Interviewer: What chemical problem does this site pose?

Designer: A binder has to cover a largely helical surface where aromatic and aliphatic side chains lie among polar ones. Burying the greasy groups is generally favorable, but polar groups shut away from water need new partners. The target is a VRR-NUC domain-containing protein from Bacteroidales.

Interviewer: The target sequence is: MRKKQTTPQSESQIQHSCLTWFRHQYPFLSRMLFAVPNGGKRDSRTGAQMKYEGVLRGVADLILLVPKKGFASLCIEMKTPMGKQREEQIEWQREAEKYRNKYVICRSLQDFMNEVNSYLR

The starting minibinder, 93 residues long, is: NELKKAKKEAKKLLKENKKKLFKIFKKNGFSKKAIDSIFATLESEESEKLMKRLHEILVDLFVDKGEPLTDDEIAQYVIEILEIVDEVRAAQQ

Co-folded model of the target and the binder:
């Protein structure tokens, strides 16, 4: 008999689960939800290389590039339950919203499913 | 032989618990159409390796007499099942 214990999920693991769910729930939109290389922890580039290539710190982790509900896109910031937005992320959120994008913070697969389902309904 | 046994047990558990698993997928935000597509893939799969992985998940969900699973733990098993479906579909030609 097997018993599985869960450990706290990293932000990366939560994001993977969300992408997996989305591809199975909305297969026709699978190419319209994508990760943004935004110079976060997982980005291996040097600061100089990132600046040269136009990487912008604070950009949302995922973009659903589908216009809905009067918004141009849904921008999704992934956080652990305890994670906080950095100042760069708050600034980018304000700019994204100024130009009629919806910005949400998701801290779980459940948050993500609720936001995406609500947005696409 | 062990793989053949695990495959047979996985197919049995899938059949016996299809209604329960359907409800789990519904609770986790899937439409009937998505769920039917997931089941079609799983029910047609003949790979002993992939079916052994499915068997382990189904035992944890439906046979294991340990502590009741939380909703988050169940959702994670749902993701693991979808990863199997991805591998099945990637292997098809």
């Amino acid at each position: 008999m097997r018993k599985k214990q869960t450990t706290p999920q990293s932000e990366s693991q939560i994001q993977h689960s969300c992408l997996t769910w989305f591809r199975h729930q909305y297969p026709f939109l699978s190419r319209m939800l994508f990760a943004v290389p935004n110079g976060g922890k997982r980005d291996s580039r040097t600061g100089a290389q990132m600046k040269y290539e136009g990487v912008l710190r604070g950009v949302a982790d995922l973009i659903l590039l589908v216009p809905k509900k009067g918004f141009a896109s849904l921008c999704i910031e992934m956080k652990t339950p305890m994670g906080k937005q950095r100042e760069e992320q708050i600034e980018w959120q304000r700019e994204a919203e100024k130009y009629r994008n919806k910005y949400v913070i998701c801290r779980s697969l459940q948050d993500f499913m609720n936001e995406v389902n609500s947005y696409l309904r | 032989n062990e793989l053949k046994k695990a495959k047979k047990e996985a197919k049995k558990l899938l059949k016996e618990n299809k209604k329960k698993l359907f409800k789990i997928f519904k609770k986790n935000g899937f439409s009937k159409k998505a769920i039917d597509s997931i089941f079609a893939t799983l029910e047609s799969e003949e790979s002993e390796k992939l079916m052994k992985r499915l068997h382990e998940i189904l035992v944890d969900l439906f046979v294991d007499k340990g502590e009741p699973l939380t909703d988050d733990e169940i959702a994670q098993y749902v993701i693991e099942i979808l990863e199997i479906v991805d591998e099945v579909r990637a292997a098809q030609q």

What kind of evidence is there?

Designer: Every structure and binding outcome here comes from computational prediction rather than measurement. Each round makes a substitution in the best design so far, the template, and is compared with it.

Interviewer: What does D72E do in the binder's fourth helix?

Designer: Predicted binding stays about the same. Neither Asp72 nor the longer glutamate keeps up any contact with the target, and the starting design remains the template.

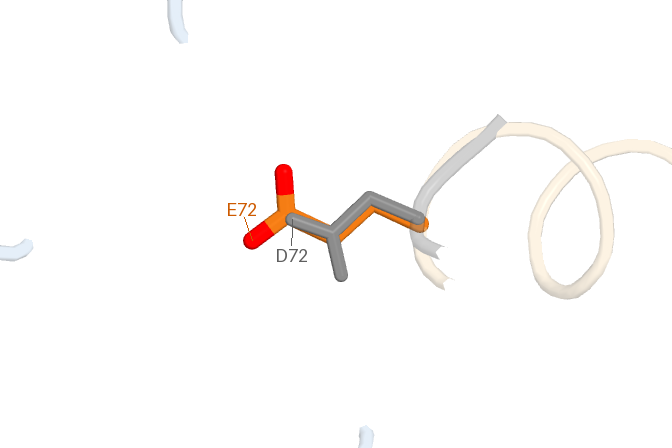
D72E, with the old side chain gray and the new one orange; target residues, blue in these close-ups, are here too distant to draw. The close-ups each come from a single predicted structure, whose polar contacts are dashed; the text goes by what most predictions agree on, which may be fewer bonds.

Interviewer: And F30L, in the loop after the first helix?

Designer: That design is predicted to bind much more tightly and becomes the template. Leu30 rests against the target's Trp21, His24 and Gln25, just as Phe30 does, while the binder's Ser31 gains a hydrogen bond to Gln25. Leucine may let the loop settle better while keeping the patch covered, though the contacts explain little of so large a gain.

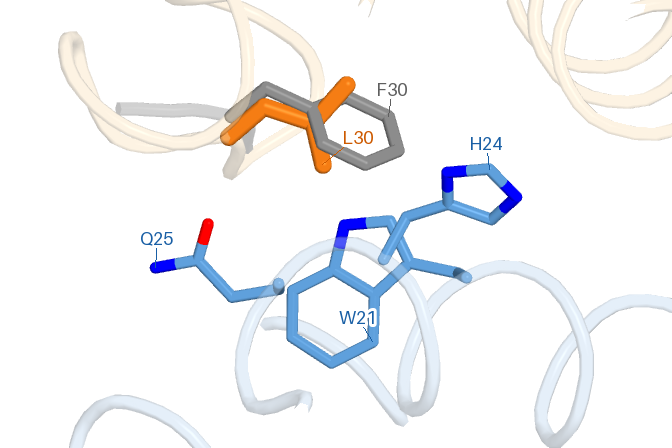
F30L beside target residues Trp21, His24 and Gln25.

Interviewer: What about Q76N, in the fourth helix?

Designer: It makes little difference to predicted binding. Asn76 hydrogen-bonds to the target's Gln9 as Gln76 does, so either amide seems able to reach. The template keeps glutamine.

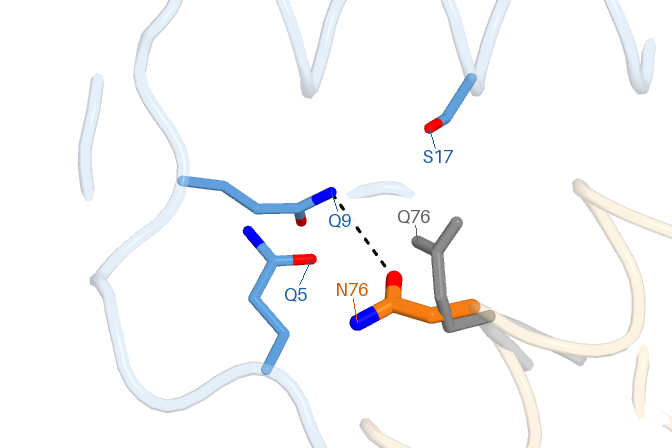
Q76N with target residues Gln5, Gln9 and Ser17.

Interviewer: How does the loop substitution S47N fare?

Designer: Modelled affinity is essentially unchanged, and Ser47 stays. Both side chains are small and polar, and neither engages the target consistently.

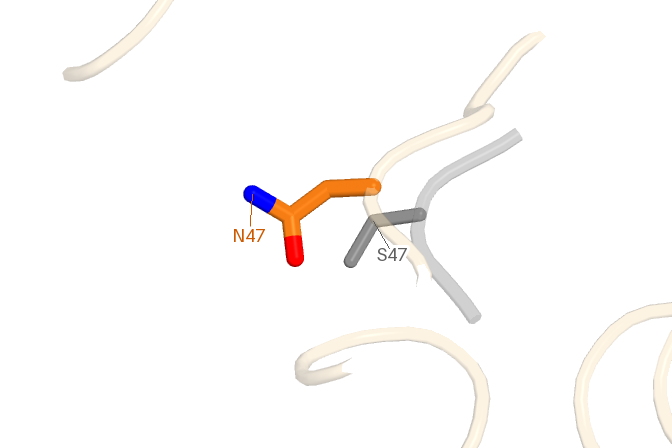
S47N, with no target residue near enough to draw.

Interviewer: What follows from S31D, next to the binder's Leu30?

Designer: The binder is predicted to bind more tightly, so Asp31 joins the template. Like serine, it hydrogen-bonds to the target's Gln25 through both backbone and side chain, but it also presses against that residue. A carboxylate is a good acceptor for a glutamine amide, which may outweigh the lost contact between the binder's Leu69 and the target's Arg2.

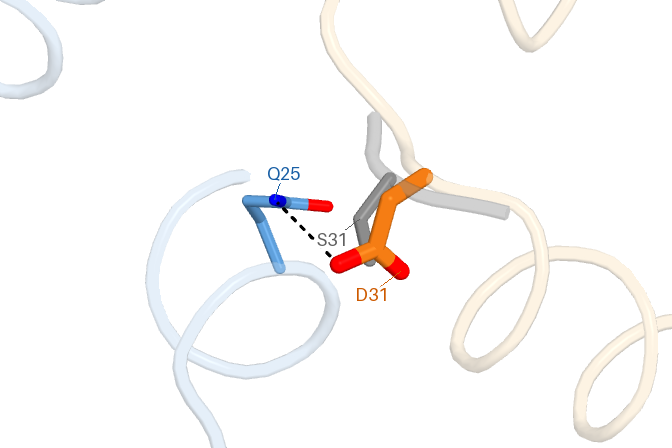
S31D next to target residue Gln25.

Interviewer: E83R reverses a charge on the fourth helix. With what result?

Designer: Predicted binding is about level, and Glu83 stays. Arginine keeps the hydrogen bond to the target's His16 and adds one to Ser17. Meanwhile, bonds from the binder's Gly29 to target Trp21 and from its Gln76 to target Gln9 disappear. The gains and losses may cancel.

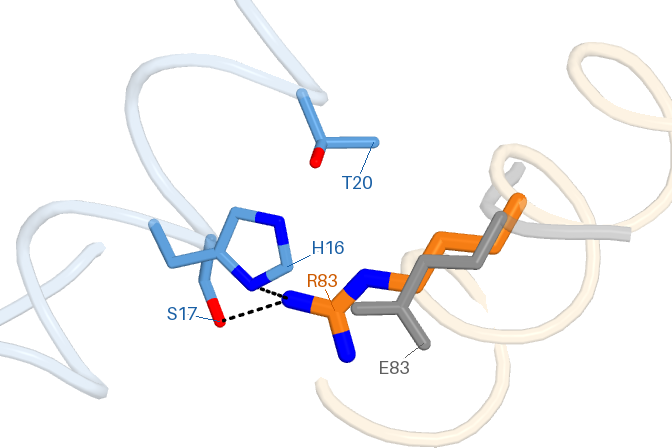
E83R with target residues His16, Ser17 and Thr20.

Interviewer: Back in the loop, what does D31Q do?

Designer: This variant is predicted to bind more weakly, so Asp31 is retained. Gln31 keeps the backbone hydrogen bond and the packing with the target's Gln25, but its side chain now bonds to that residue's backbone. The binder's Gly29 also switches its backbone bond from target Trp21 to Gln25, while Leu69 regains target Arg2. The longer, neutral side chain may shift the loop.

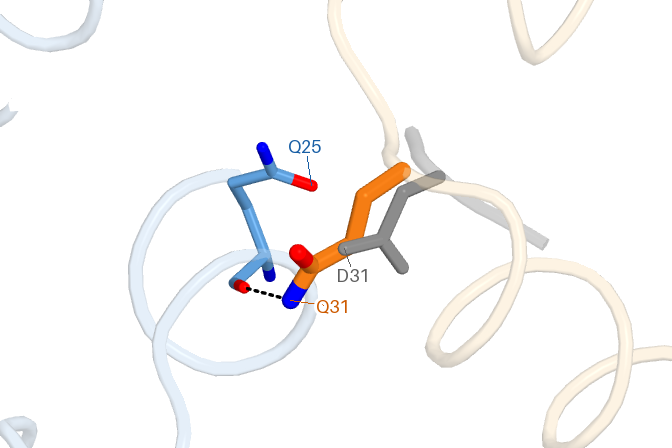
D31Q beside target residue Gln25.

Interviewer: And L82I, on the fourth helix?

Designer: Much weaker binding is predicted, and the template keeps Leu82. Both isomers lie against the target's Thr20 and His24, but isoleucine loses the backbone hydrogen bond to His24, and the binder's Gly29 loses its bond to target Trp21. Isoleucine branches closer to the backbone, which may change how the helix sits.

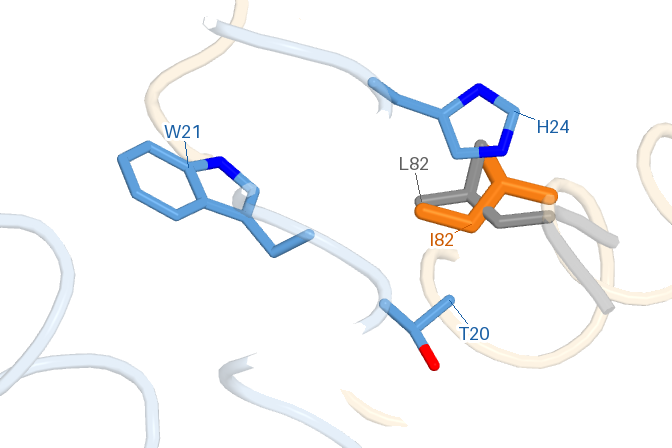
L82I with target residues Thr20, Trp21 and His24.

Interviewer: What happens in the loop with L30D?

Designer: It is predicted to bind far more weakly and is set aside. Leu30 covers the target's Trp21, His24 and Gln25, whereas the aspartate variant has no reliable bound arrangement to inspect. Burying a charge against that patch is probably costly.

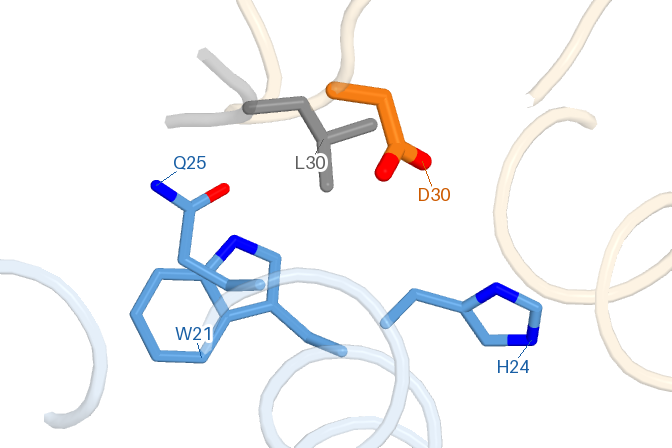
L30D with target residues Trp21, His24 and Gln25.

Interviewer: And D31L, one position along?

Designer: The prediction is much weaker binding, so Asp31 stays. Leucine preserves the packing and backbone bond with the target's Gln25, but its side chain cannot hydrogen-bond. That polar interaction appears important, and renewed contact between the binder's Leu69 and target Arg2 does not make up for it.

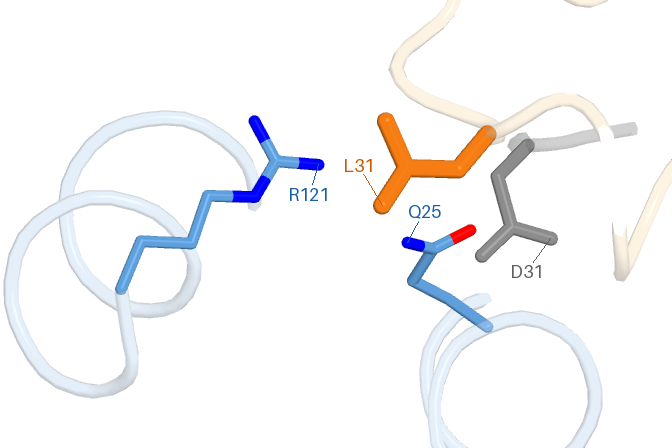
D31L near target residues Gln25 and Arg121.

Interviewer: How does L30Y compare with the template?

Designer: It is expected to bind about equally well, and Leu30 remains. Tyrosine covers the target's Trp21 and His24 but not Gln25. The binder's Glu83 gains packing against target His16, while its Asn28 loses a backbone bond to Trp21 and its Ile79 parts from target Leu109. So a ring can fit here, and the contacts leave unclear why tyrosine matches leucine when phenylalanine, in an earlier template, does not.

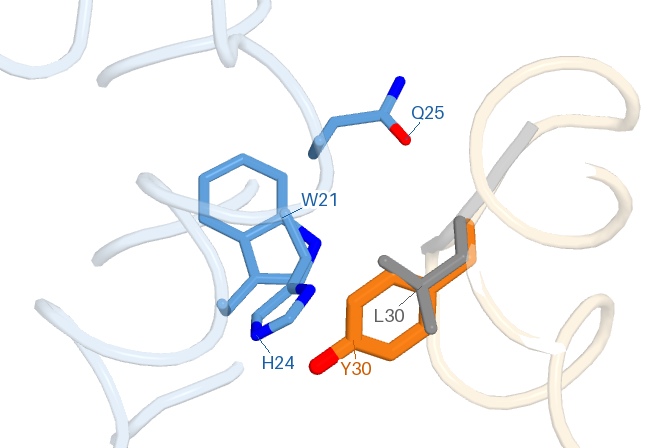
L30Y beside target residues Trp21, His24 and Gln25.

Interviewer: What does E80Q change on the fourth helix?

Designer: Very little in predicted affinity, so it is not kept. Glu80 pairs with the target's Lys4 in the starting design, but in the template it only grazes Arg2. Gln80 has no lasting contact, and the bond from binder Gln76 to target Gln9 drops out. The charge seems dispensable.

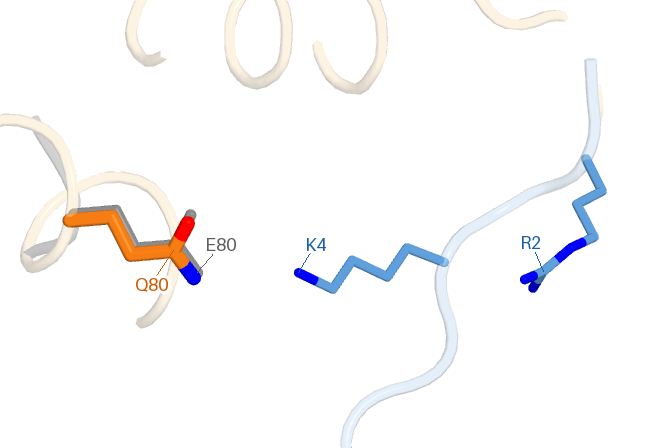
E80Q with target residues Arg2 and Lys4.

Interviewer: And L14F, in the first helix?

Designer: Computed binding is much the same, and Leu14 stays. Neither residue makes regular contact with the target, so the added bulk offers the interface nothing directly.

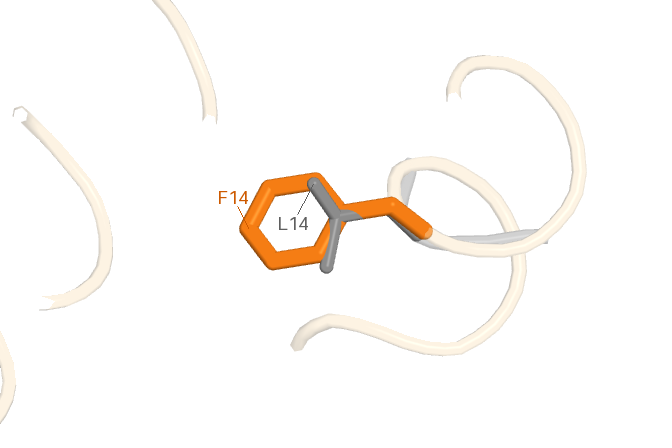
L14F, with no target residue close enough to show.

Interviewer: What about D60Y, in the third helix?

Designer: This round leaves predicted binding about where it is, and Asp60 is retained. Aspartate just brushes the target's Arg2 and Lys3, while tyrosine lies against Met1 and hydrogen-bonds to the backbone of Arg2. The binder's Gln76 again loses target Gln9. Chain ends are often mobile, so contacts there may be worth little.

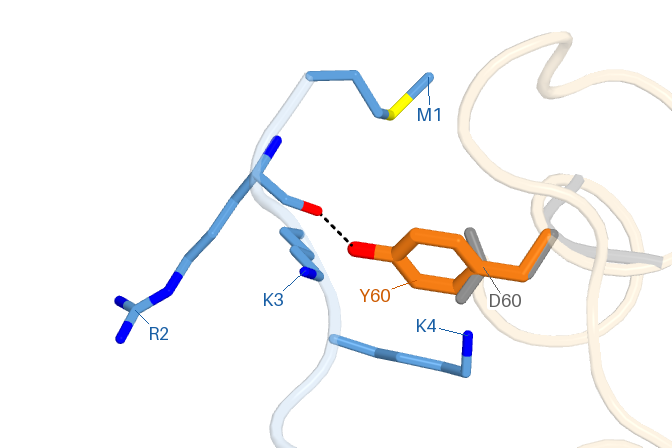
D60Y with target residues Met1, Arg2, Lys3 and Lys4.

Interviewer: What does G29Q do in the loop?

Designer: It is predicted to bind more tightly and gives the new template. Glycine offers only a backbone hydrogen bond to the target's Trp21. Glutamine keeps it, lays its side chain against Trp21 and Met113, and hydrogen-bonds to Asn114 and Asn117. A hydrocarbon stem with an amide tip seems to suit a greasy patch with a polar rim.

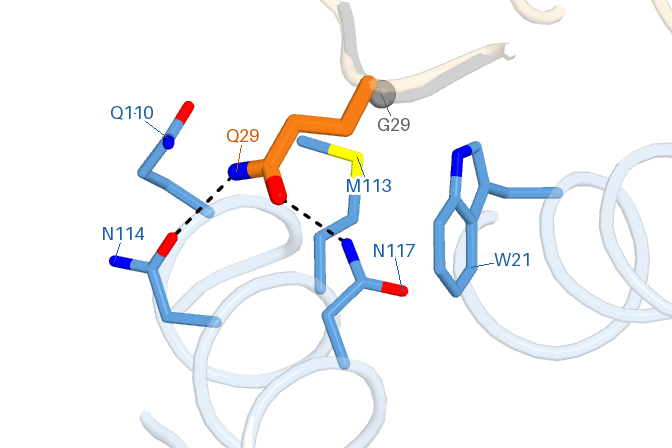
G29Q with target residues Trp21, Met113, Asn114 and Asn117.

Interviewer: And L30R, next door?

Designer: With arginine, the design is predicted to bind much more weakly, so Leu30 stays. Leucine's fit against the target's Trp21, His24 and Gln25 gives way to a complex too uncertain to interpret. Together with aspartate, this suggests that the patch disfavors either charge.

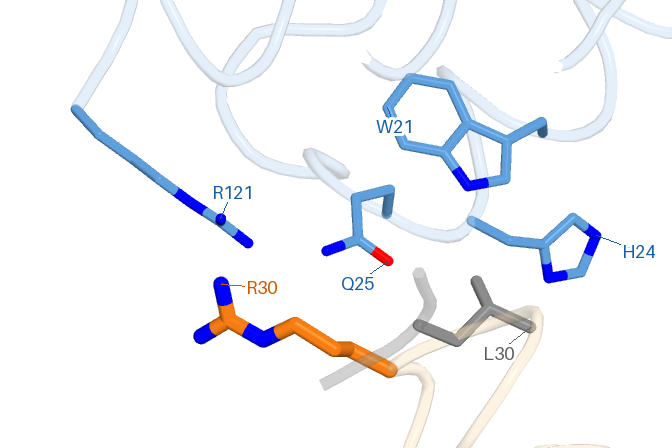
L30R with target residues Trp21, His24, Gln25 and Arg121.

Interviewer: How does Q29I fare in the same loop?

Designer: Far weaker binding is expected, and the template keeps Gln29. Isoleucine retains the backbone bond to the target's Trp21 and the packing against Trp21 and Met113, but loses the hydrogen bonds to Asn114 and Asn117. Covering the patch without satisfying its polar rim appears insufficient.

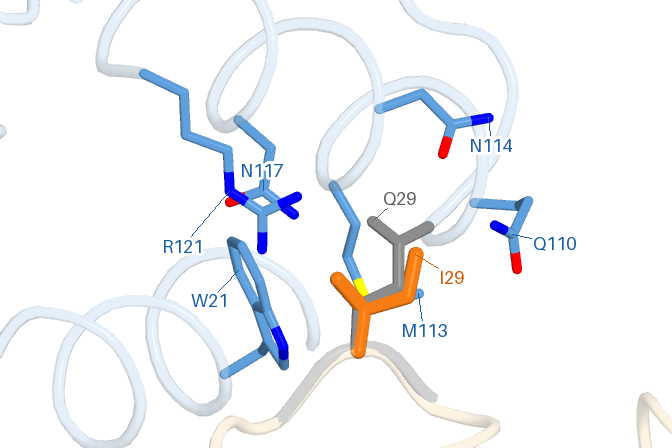
Q29I with target residues Trp21, Met113, Asn114 and Asn117.

Interviewer: Which design is best overall?

Designer: The one carrying F30L, S31D and G29Q, which is predicted to bind much more tightly than the start, with a confidently modelled interface. Its sequence is: NELKKAKKEAKKLLKENKKKLFKIFKKNQLDKKAIDSIFATLESEESEKLMKRLHEILVDLFVDKGEPLTDDEIAQYVIEILEIVDEVRAAQQ

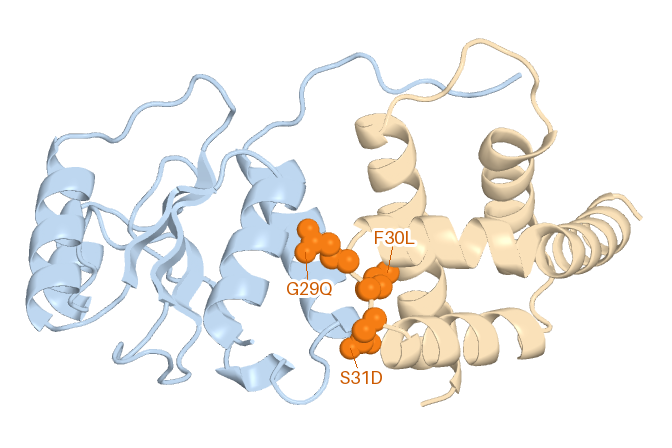
The final complex, with the target pale blue, the binder pale orange, and the G29Q, F30L and S31D side chains as orange spheres.

Interviewer: So what does this target want from a binder?

Designer: The predictions favor a loop fitted around the target's Trp21, His24 and Gln25. At binder position 29, they favor glutamine, which both packs and reaches target Asn114 and Asn117. Position 30 suits an uncharged, largely hydrophobic side chain, with leucine and tyrosine ahead of phenylalanine. Position 31 suits a short hydrogen-bond acceptor, aspartate being the best tried.

The binder's fourth helix supports that loop. Leucine is favored at position 82, against target Thr20 and His24. Ile79 and Val85 add packing, and Asp86 forms a salt bridge with target Arg23, though no round varies those positions.

The predictions argue against charge at position 30, purely hydrocarbon side chains at 29 or 31, the longer glutamine at 31, and isoleucine at 82. Substitutions away from the interface, or facing the start of the target chain, bring no clear predicted benefit.